Q: The target is Killer suppression protein HigA, from the FCB group.

Target sequence: MKITYKNKKLEKSLTDDKELIKTYGELAKKIKQRVKELTEADSLLVISQLPALRLHPYKGNRIGEWSIDIKENWRIIFEIAQDPIPKQDGGGVNLLLITAIEVVSVEDPH

Starting nanobody sequence: DVQLVESGGGLVQPGGSLRLSCAASESIAGISFMAWYRQGPGEQRELVAVITSDGNAGYADSVKGRFTISRDNAKNMVYLLMSNLRPEDTAVYYCNRVRKGPWGQGTQVTVSS

The predicted pose of the binder on its target:
């Protein structure tokens, strides 16, 4: 997919190997794997088919944000970078047509 | 481009089993996703199963619990074990990485009594 980043600091922390290791330490290898997977996927449909990634949309005050798992409780948070957002019959997001995302954070919730 | 050759299709009765094979022309060890797709008569090609480089597998709802994808990175092989086959599984099956084309010839699976 086409991957953009909310800001240059975030982009550098996820795409520059030295900054990745400095920022995330032992998680750096798994985060690099997840970013490569998001890049090589042709759409979100592939990502949704992998239970280990636990792709899901957020609700409430985080509506529009989506999550995938890295390792343990760590997650990559992103938004769909397409406007209008492709829909399927019945009004849900058409994951097959989602080919561009913007990464907004990497998080460890409690 | 990686060339992919599918084999192992055939005619089977409902409830039967088949094992599909996919031979890659290049190393697949560095490829994040290998996948099986299928295309039935008059239908669009659909993703059936996907497997990551480190062995995490995923399936379409229509085949969960019946199909098993695997990959052998040392042999550059991808497999699809199909069990409890149904007439609705009748299709040409394709192996690919999840990026677009090129597509192989596919292998025909026909489930009929």
């Amino acid at each position: 997919m086409k991957i953009t980043y909310k800001n240059k600091k975030l982009e550098k922390s996820l795409t520059d190997d030295k900054e990745l290791i400095k920022t995330y330490g032992e998680l750096a290898k798994k985060i690099k794997q997840r970013v490569k997977e998001l890049t090589e996927a042709d759409s979100l449909l592939v990502i949704s088919q992998l239970p280990a990634l636990r792709l899901h949309p957020y609700k409430g005050n985080r509506i529009g944000e989506w999550s995938i798992d890295i390792k343990e409780n760590w997650r990559i948070i992103f938004e769909i970078a397409q406007d209008p957002i492709p829909k399927q019959d019945g009004g849900g997001v058409n994951l097959l047509l989602i080919t561009a995302i913007e990464v907004v954070s990497v998080e460890d919730p409690h | 481009d990686v060339q992919l050759v599918e084999s192992g299709g055939g005619l089977v009765q409902p409830g039967g089993s088949l094992r599909l094979s996919c031979a890659a022309s290049e190393s697949i060890a560095g490829i994040s996703f290998m996948a099986w797709y299928r295309q039935g008569p008059g239908e669009q090609r659909e993703l059936v199963a996907v497997i990551t480089s480190d062995g995490n597998a995923g399936y379409a709802d229509s085949v969960k619990g019946r199909f098993t994808i695997s990959r052998d990175n040392a042999k550059n092989m991808v497999y699809l074990l199909m069990s409890n086959l149904r007439p609705e599984d009748t299709a040409v099956y394709y192996c690919n990485r999840v990026r677009k084309g090129p597509w192989g010839q596919g292998t025909q699976v026909t489930v009929s009594s």

All structures and binding effects described here are predicted by computation, not measured in a laboratory.

With each chain numbered sequentially, what does S32T+R99Y in the nanobody do?

A: Predicted affinity is essentially unchanged, so the starting design remains the parent sequence. In CDR1, T32 keeps serine's side-chain hydrogen bond to target E40 and adds contact with K36, but loses the backbone bond. In CDR3, Y99 rests against target D42, giving up arginine's contacts with T39 and E40.

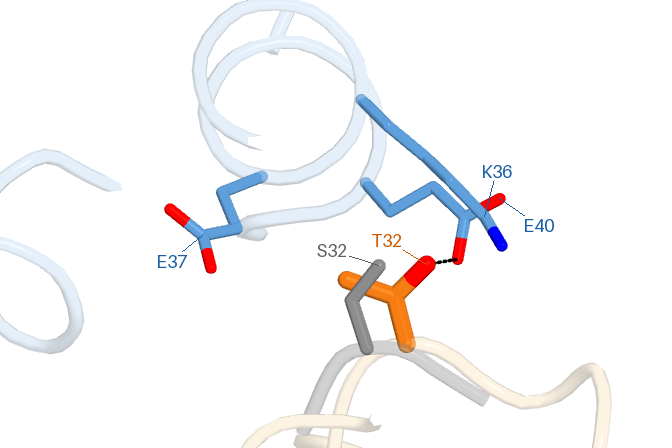
S32T near target K36, E37 and E40, with the old side chain gray, the new one orange and target residues blue. Only one of the repeated predictions is pictured each time, with dashes for its possible hydrogen bonds; a bond that most other predictions lack is treated as absent in the text.

Q: What about S32N+N56T?

A: Predicted affinity falls sharply. In the parent, S32 hydrogen-bonds to target E40, and N56 in CDR2 lies against target A52. The variant has no reliable modelled placement, so its contacts cannot show which mutation is responsible.

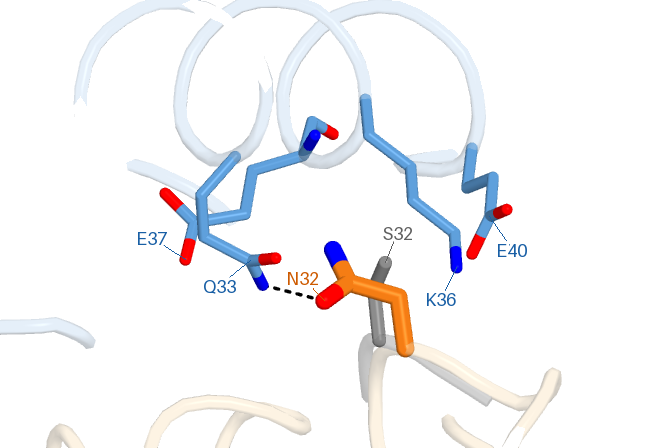
S32N with target Q33, K36, E37 and E40.

Q: And S32K+F33N?

A: It ranks far lower, with no dependable binding geometry. Lysine might seem suited to the nearby target glutamates, but the pair also removes the F33 ring, which lies across target E37, E40, A41, V46 and L50. Small, polar asparagine probably cannot cover that surface, though neither mutation is isolated.

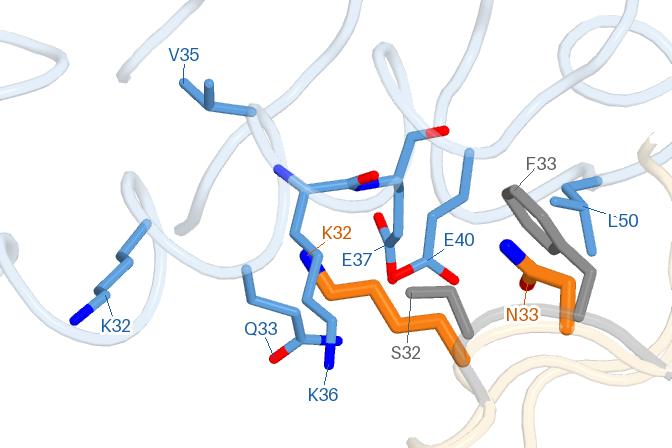
S32K+F33N laid onto the earlier design's pose, near target K36, E37, E40 and L50.

Q: How does F33Y fare?

A: It is computed to be unfavorable. Tyrosine keeps the ring's contacts and adds a hydrogen bond to the backbone of target E37. The contacts do not explain the decline, but an extra hydrogen bond evidently does not guarantee a gain.

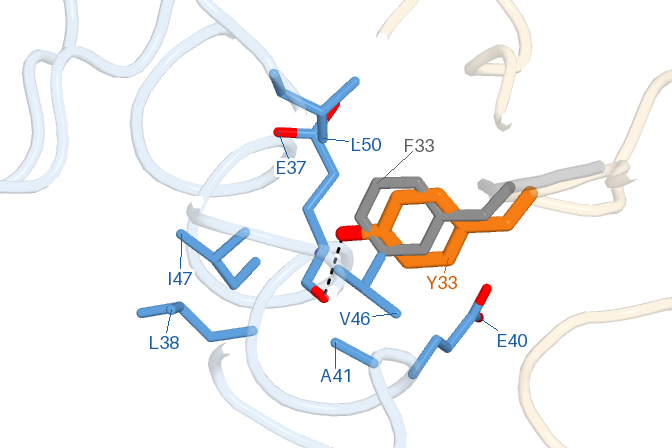
F33Y among target E37, E40, A41, V46 and L50.

Q: What happens with S32F?

A: The ranking holds about level, and the parent stays. Phenylalanine lies against target K36, E37 and E40, possibly compensating for serine's lost hydrogen bonds. Binder G30 also loses its bond to target K36, while binder V50 and T52 leave target L50.

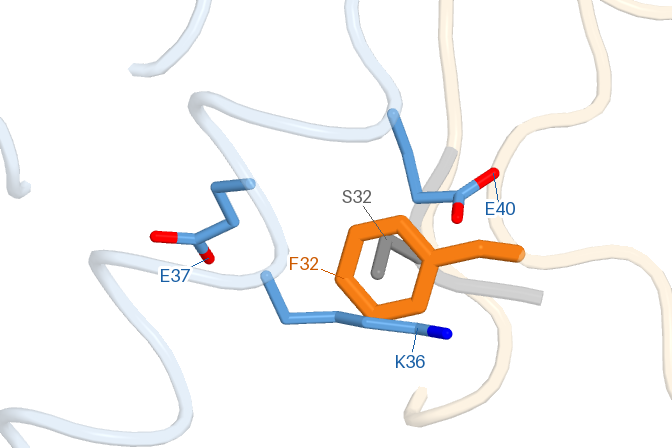
S32F beside target K36, E37 and E40.

Q: What does G58I do?

A: Predicted affinity drops steeply, and the complex cannot be modelled with confidence. Glycine in CDR2 only grazes target Q49, L50 and P51. A branched side chain may not fit there, or the backbone may need glycine's flexibility.

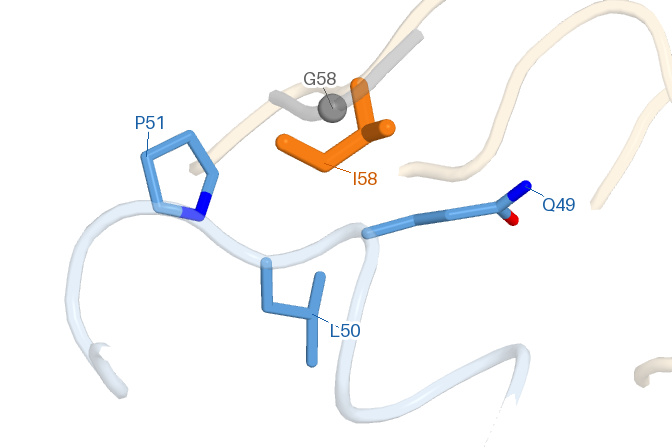
G58I near target Q49, L50 and P51.

Q: And R99G?

A: Predicted affinity rises, and this becomes the parent sequence. Arginine's hydrogen bond to the target T39 backbone and its contact with E40 disappear. Glycine merely brushes target D42, against which binder V98 now settles. Removing the long side chain may let CDR3 sit more comfortably.

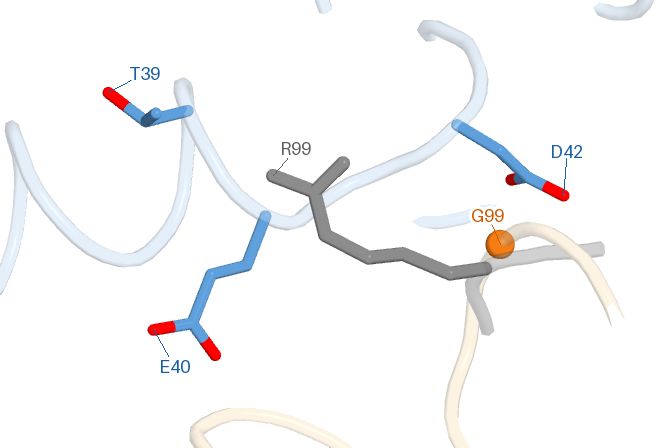
R99G with target T39, E40 and D42.

Q: What comes of V50D+A57P?

A: The pair is computed to be strongly unfavorable and yields no trustworthy placement. Binder V50 normally touches target L50, and A57 skims target Q49, L50 and P51. Placing a charge against leucine or constraining CDR2 with proline could each be responsible.

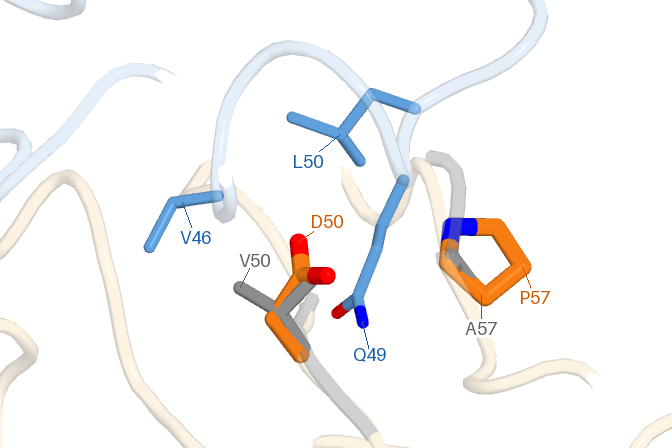
V50D+A57P laid onto the earlier design's pose, near target V46, Q49 and L50.

Q: How about I31M+D54N?

A: Predicted affinity barely moves, so the parent is kept. Methionine, like isoleucine, hardly reaches target E40. N54 preserves the hydrogen bond to target Q33 and removes a negative charge near E37, yet that relief brings the pair no net benefit.

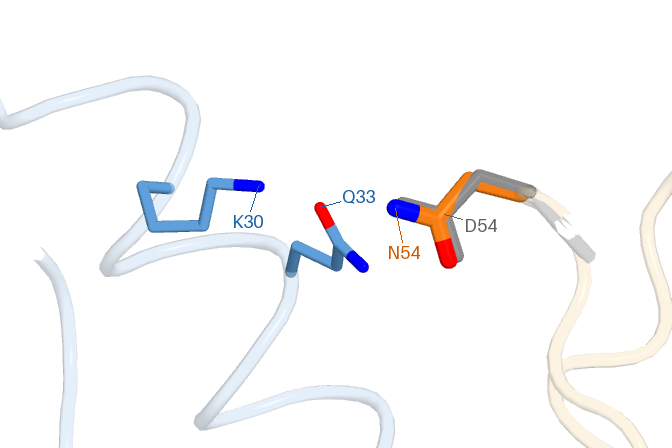
D54N with target K30 and Q33.

Q: What is the effect of G30P+S32D?

A: It ranks much lower. Proline lacks a backbone NH, and the hydrogen bond from position 30 to target K36 is gone. D32 forms a salt bridge with K36, but trades serine's bonds to target E40 for a clash of negative charges. Either mutation could contribute.

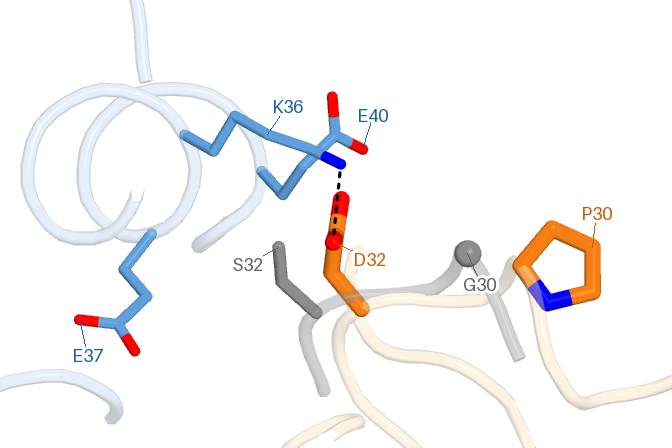
G30P+S32D near target K36, E37 and E40.

Q: What about S32F+G99Q?

A: This ranks higher and becomes the parent sequence. F32 again exchanges hydrogen bonds for packing on target K36, E37 and E40, while binder Q99 bonds to the E40 backbone. Binder K100 gains a salt bridge with target D42, binder Y59 a backbone bond with Q49, and framework L47 a contact with L45. These may outweigh the same losses at binder G30, V50 and T52 seen with S32F alone. That mutation was neutral in an earlier parent, but G99Q is never isolated, so the credit belongs to the pair.

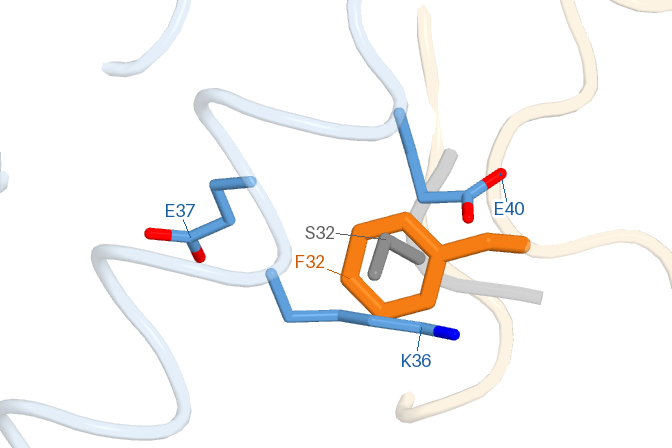
S32F against target K36, E37 and E40.

Q: How does N56L+Y59F compare?

A: It ranks about the same and is not carried forward. L56 packs against target L50, which asparagine only brushed in this parent. F59 keeps the backbone-to-backbone bond with target Q49, an interaction that needs no tyrosine hydroxyl.

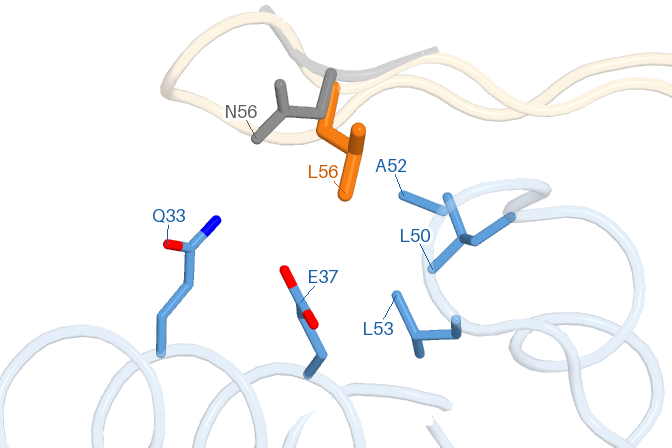
N56L with target Q33, E37, L50, A52 and L53.

Q: And A57T?

A: Predicted affinity falls a long way. Like alanine, threonine makes only glancing contact around target L50 and P51, while binder K100 loses its salt bridge with target D42. The local contacts explain little; the branched side chain may disturb CDR2 and shift the nanobody.

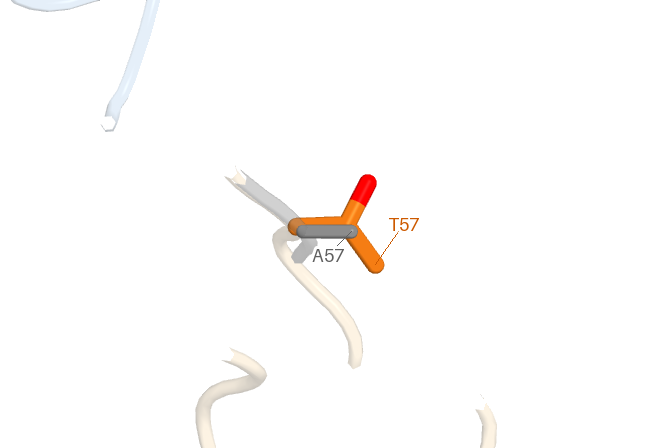
A57T, with no target residue close enough to be drawn.

Q: What does F32D+Y59L give?

A: It is computed to be highly unfavorable, with no reliable bound arrangement. Aspartate replaces the ring lying on target K36, E37 and E40, plausibly repelling both glutamates. The Y59 bond to target Q49 uses only backbone atoms, but a cost from leucine cannot be excluded.

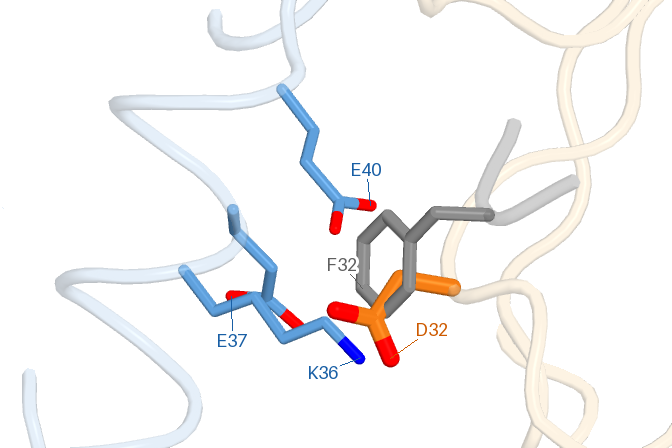
F32D near target K36, E37 and E40.

Q: What about F32L+G58S?

A: The variant ranks far lower, and its placement is uncertain. Leucine removes the aromatic face from target K36, E37 and E40, while serine adds a side chain beside target Q49, L50 and P51. The result echoes G58I and suggests a need for glycine, although F32L may contribute.

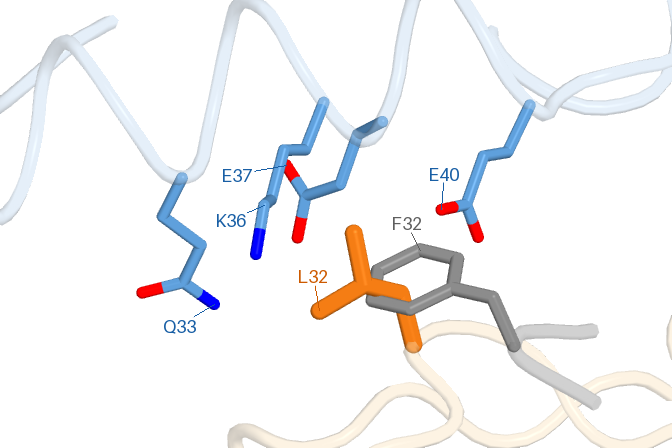
F32L with target Q33, K36, E37 and E40.

Q: How does F33Y+Y59S turn out?

A: Predicted affinity rises, making this the parent sequence. Y33 keeps the ring's packing and bonds to the target E37 backbone, while S59 retains the backbone bond to Q49. Binder V50 regains target L50 and binder D54 bonds to target Q33, though D54 also nears the like-charged E37 and binder V98 leaves target V46. F33Y alone was unfavorable earlier, so its effect may depend on the surrounding sequence, or Y59S may supply the gain.

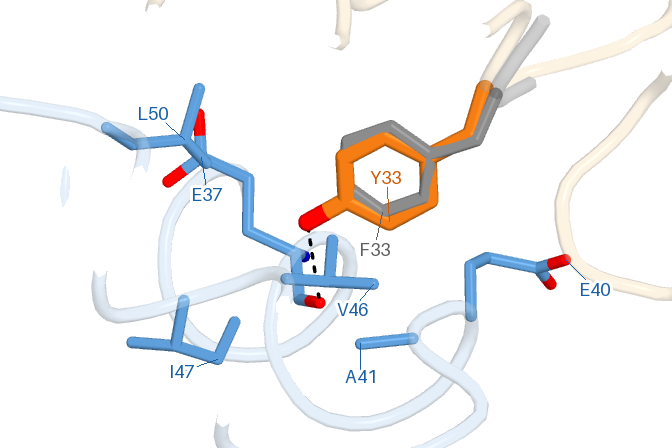
F33Y among target E37, E40, A41, V46 and L50.

Q: And D54L+S59N?

A: There is no clear change in predicted affinity, and the parent stays. L54 packs against target Q33 instead of hydrogen-bonding to it, and removes the charge near E37, perhaps an even trade. N59 keeps the backbone bond to target Q49.

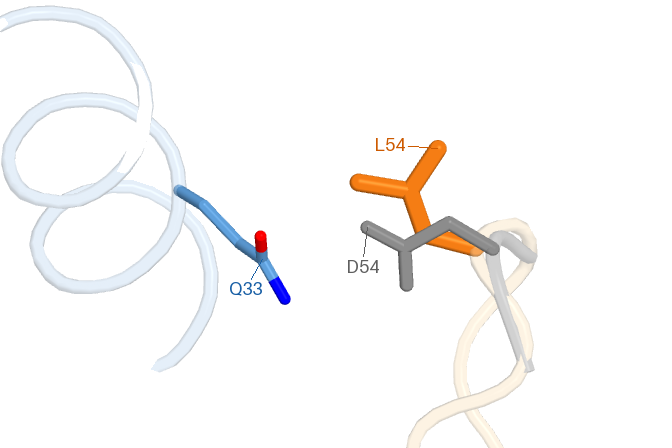
D54L beside target Q33.

Q: Which design ranks best overall?

A: The one carrying S32F+F33Y+Y59S+R99Q relative to the start. It ranks far higher than the starting nanobody, and its interface is predicted with confidence.

Final sequence: DVQLVESGGGLVQPGGSLRLSCAASESIAGIFYMAWYRQGPGEQRELVAVITSDGNAGSADSVKGRFTISRDNAKNMVYLLMSNLRPEDTAVYYCNRVQKGPWGQGTQVTVSS

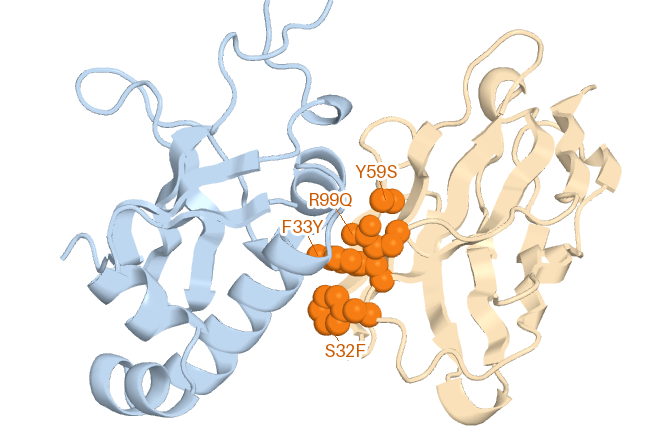
The final complex, with the target pale blue, the nanobody pale orange and side chains that differ from the start as orange spheres.

Q: What does this target want from a binder?

A: The predictions favor an aromatic ring at binder position 33, spanning target E37, E40, A41, V46 and L50, with the choice of phenylalanine or tyrosine apparently depending on context. The best design adds F32 against target K36, E37 and E40, although serine and threonine also appear workable there. Hydrophobic binder residues L47 and V50 cover the patch formed by target L45, V46 and L50.

At binder position 99, glycine is favored over arginine, and the best design uses glutamine to reach the target E40 backbone while K100 pairs with target D42. Binder position 59 bonds to target Q49 through its backbone and accepts several side chains. Positions 54 and 56 also appear fairly permissive.

The predictions argue most directly against enlarging binder A57 or G58, despite their slight contact with the target. From paired mutations only, they also caution against aspartate at 32 or 50, lysine, asparagine or leucine at 32, proline at 30 or 57, and losing the ring at 33.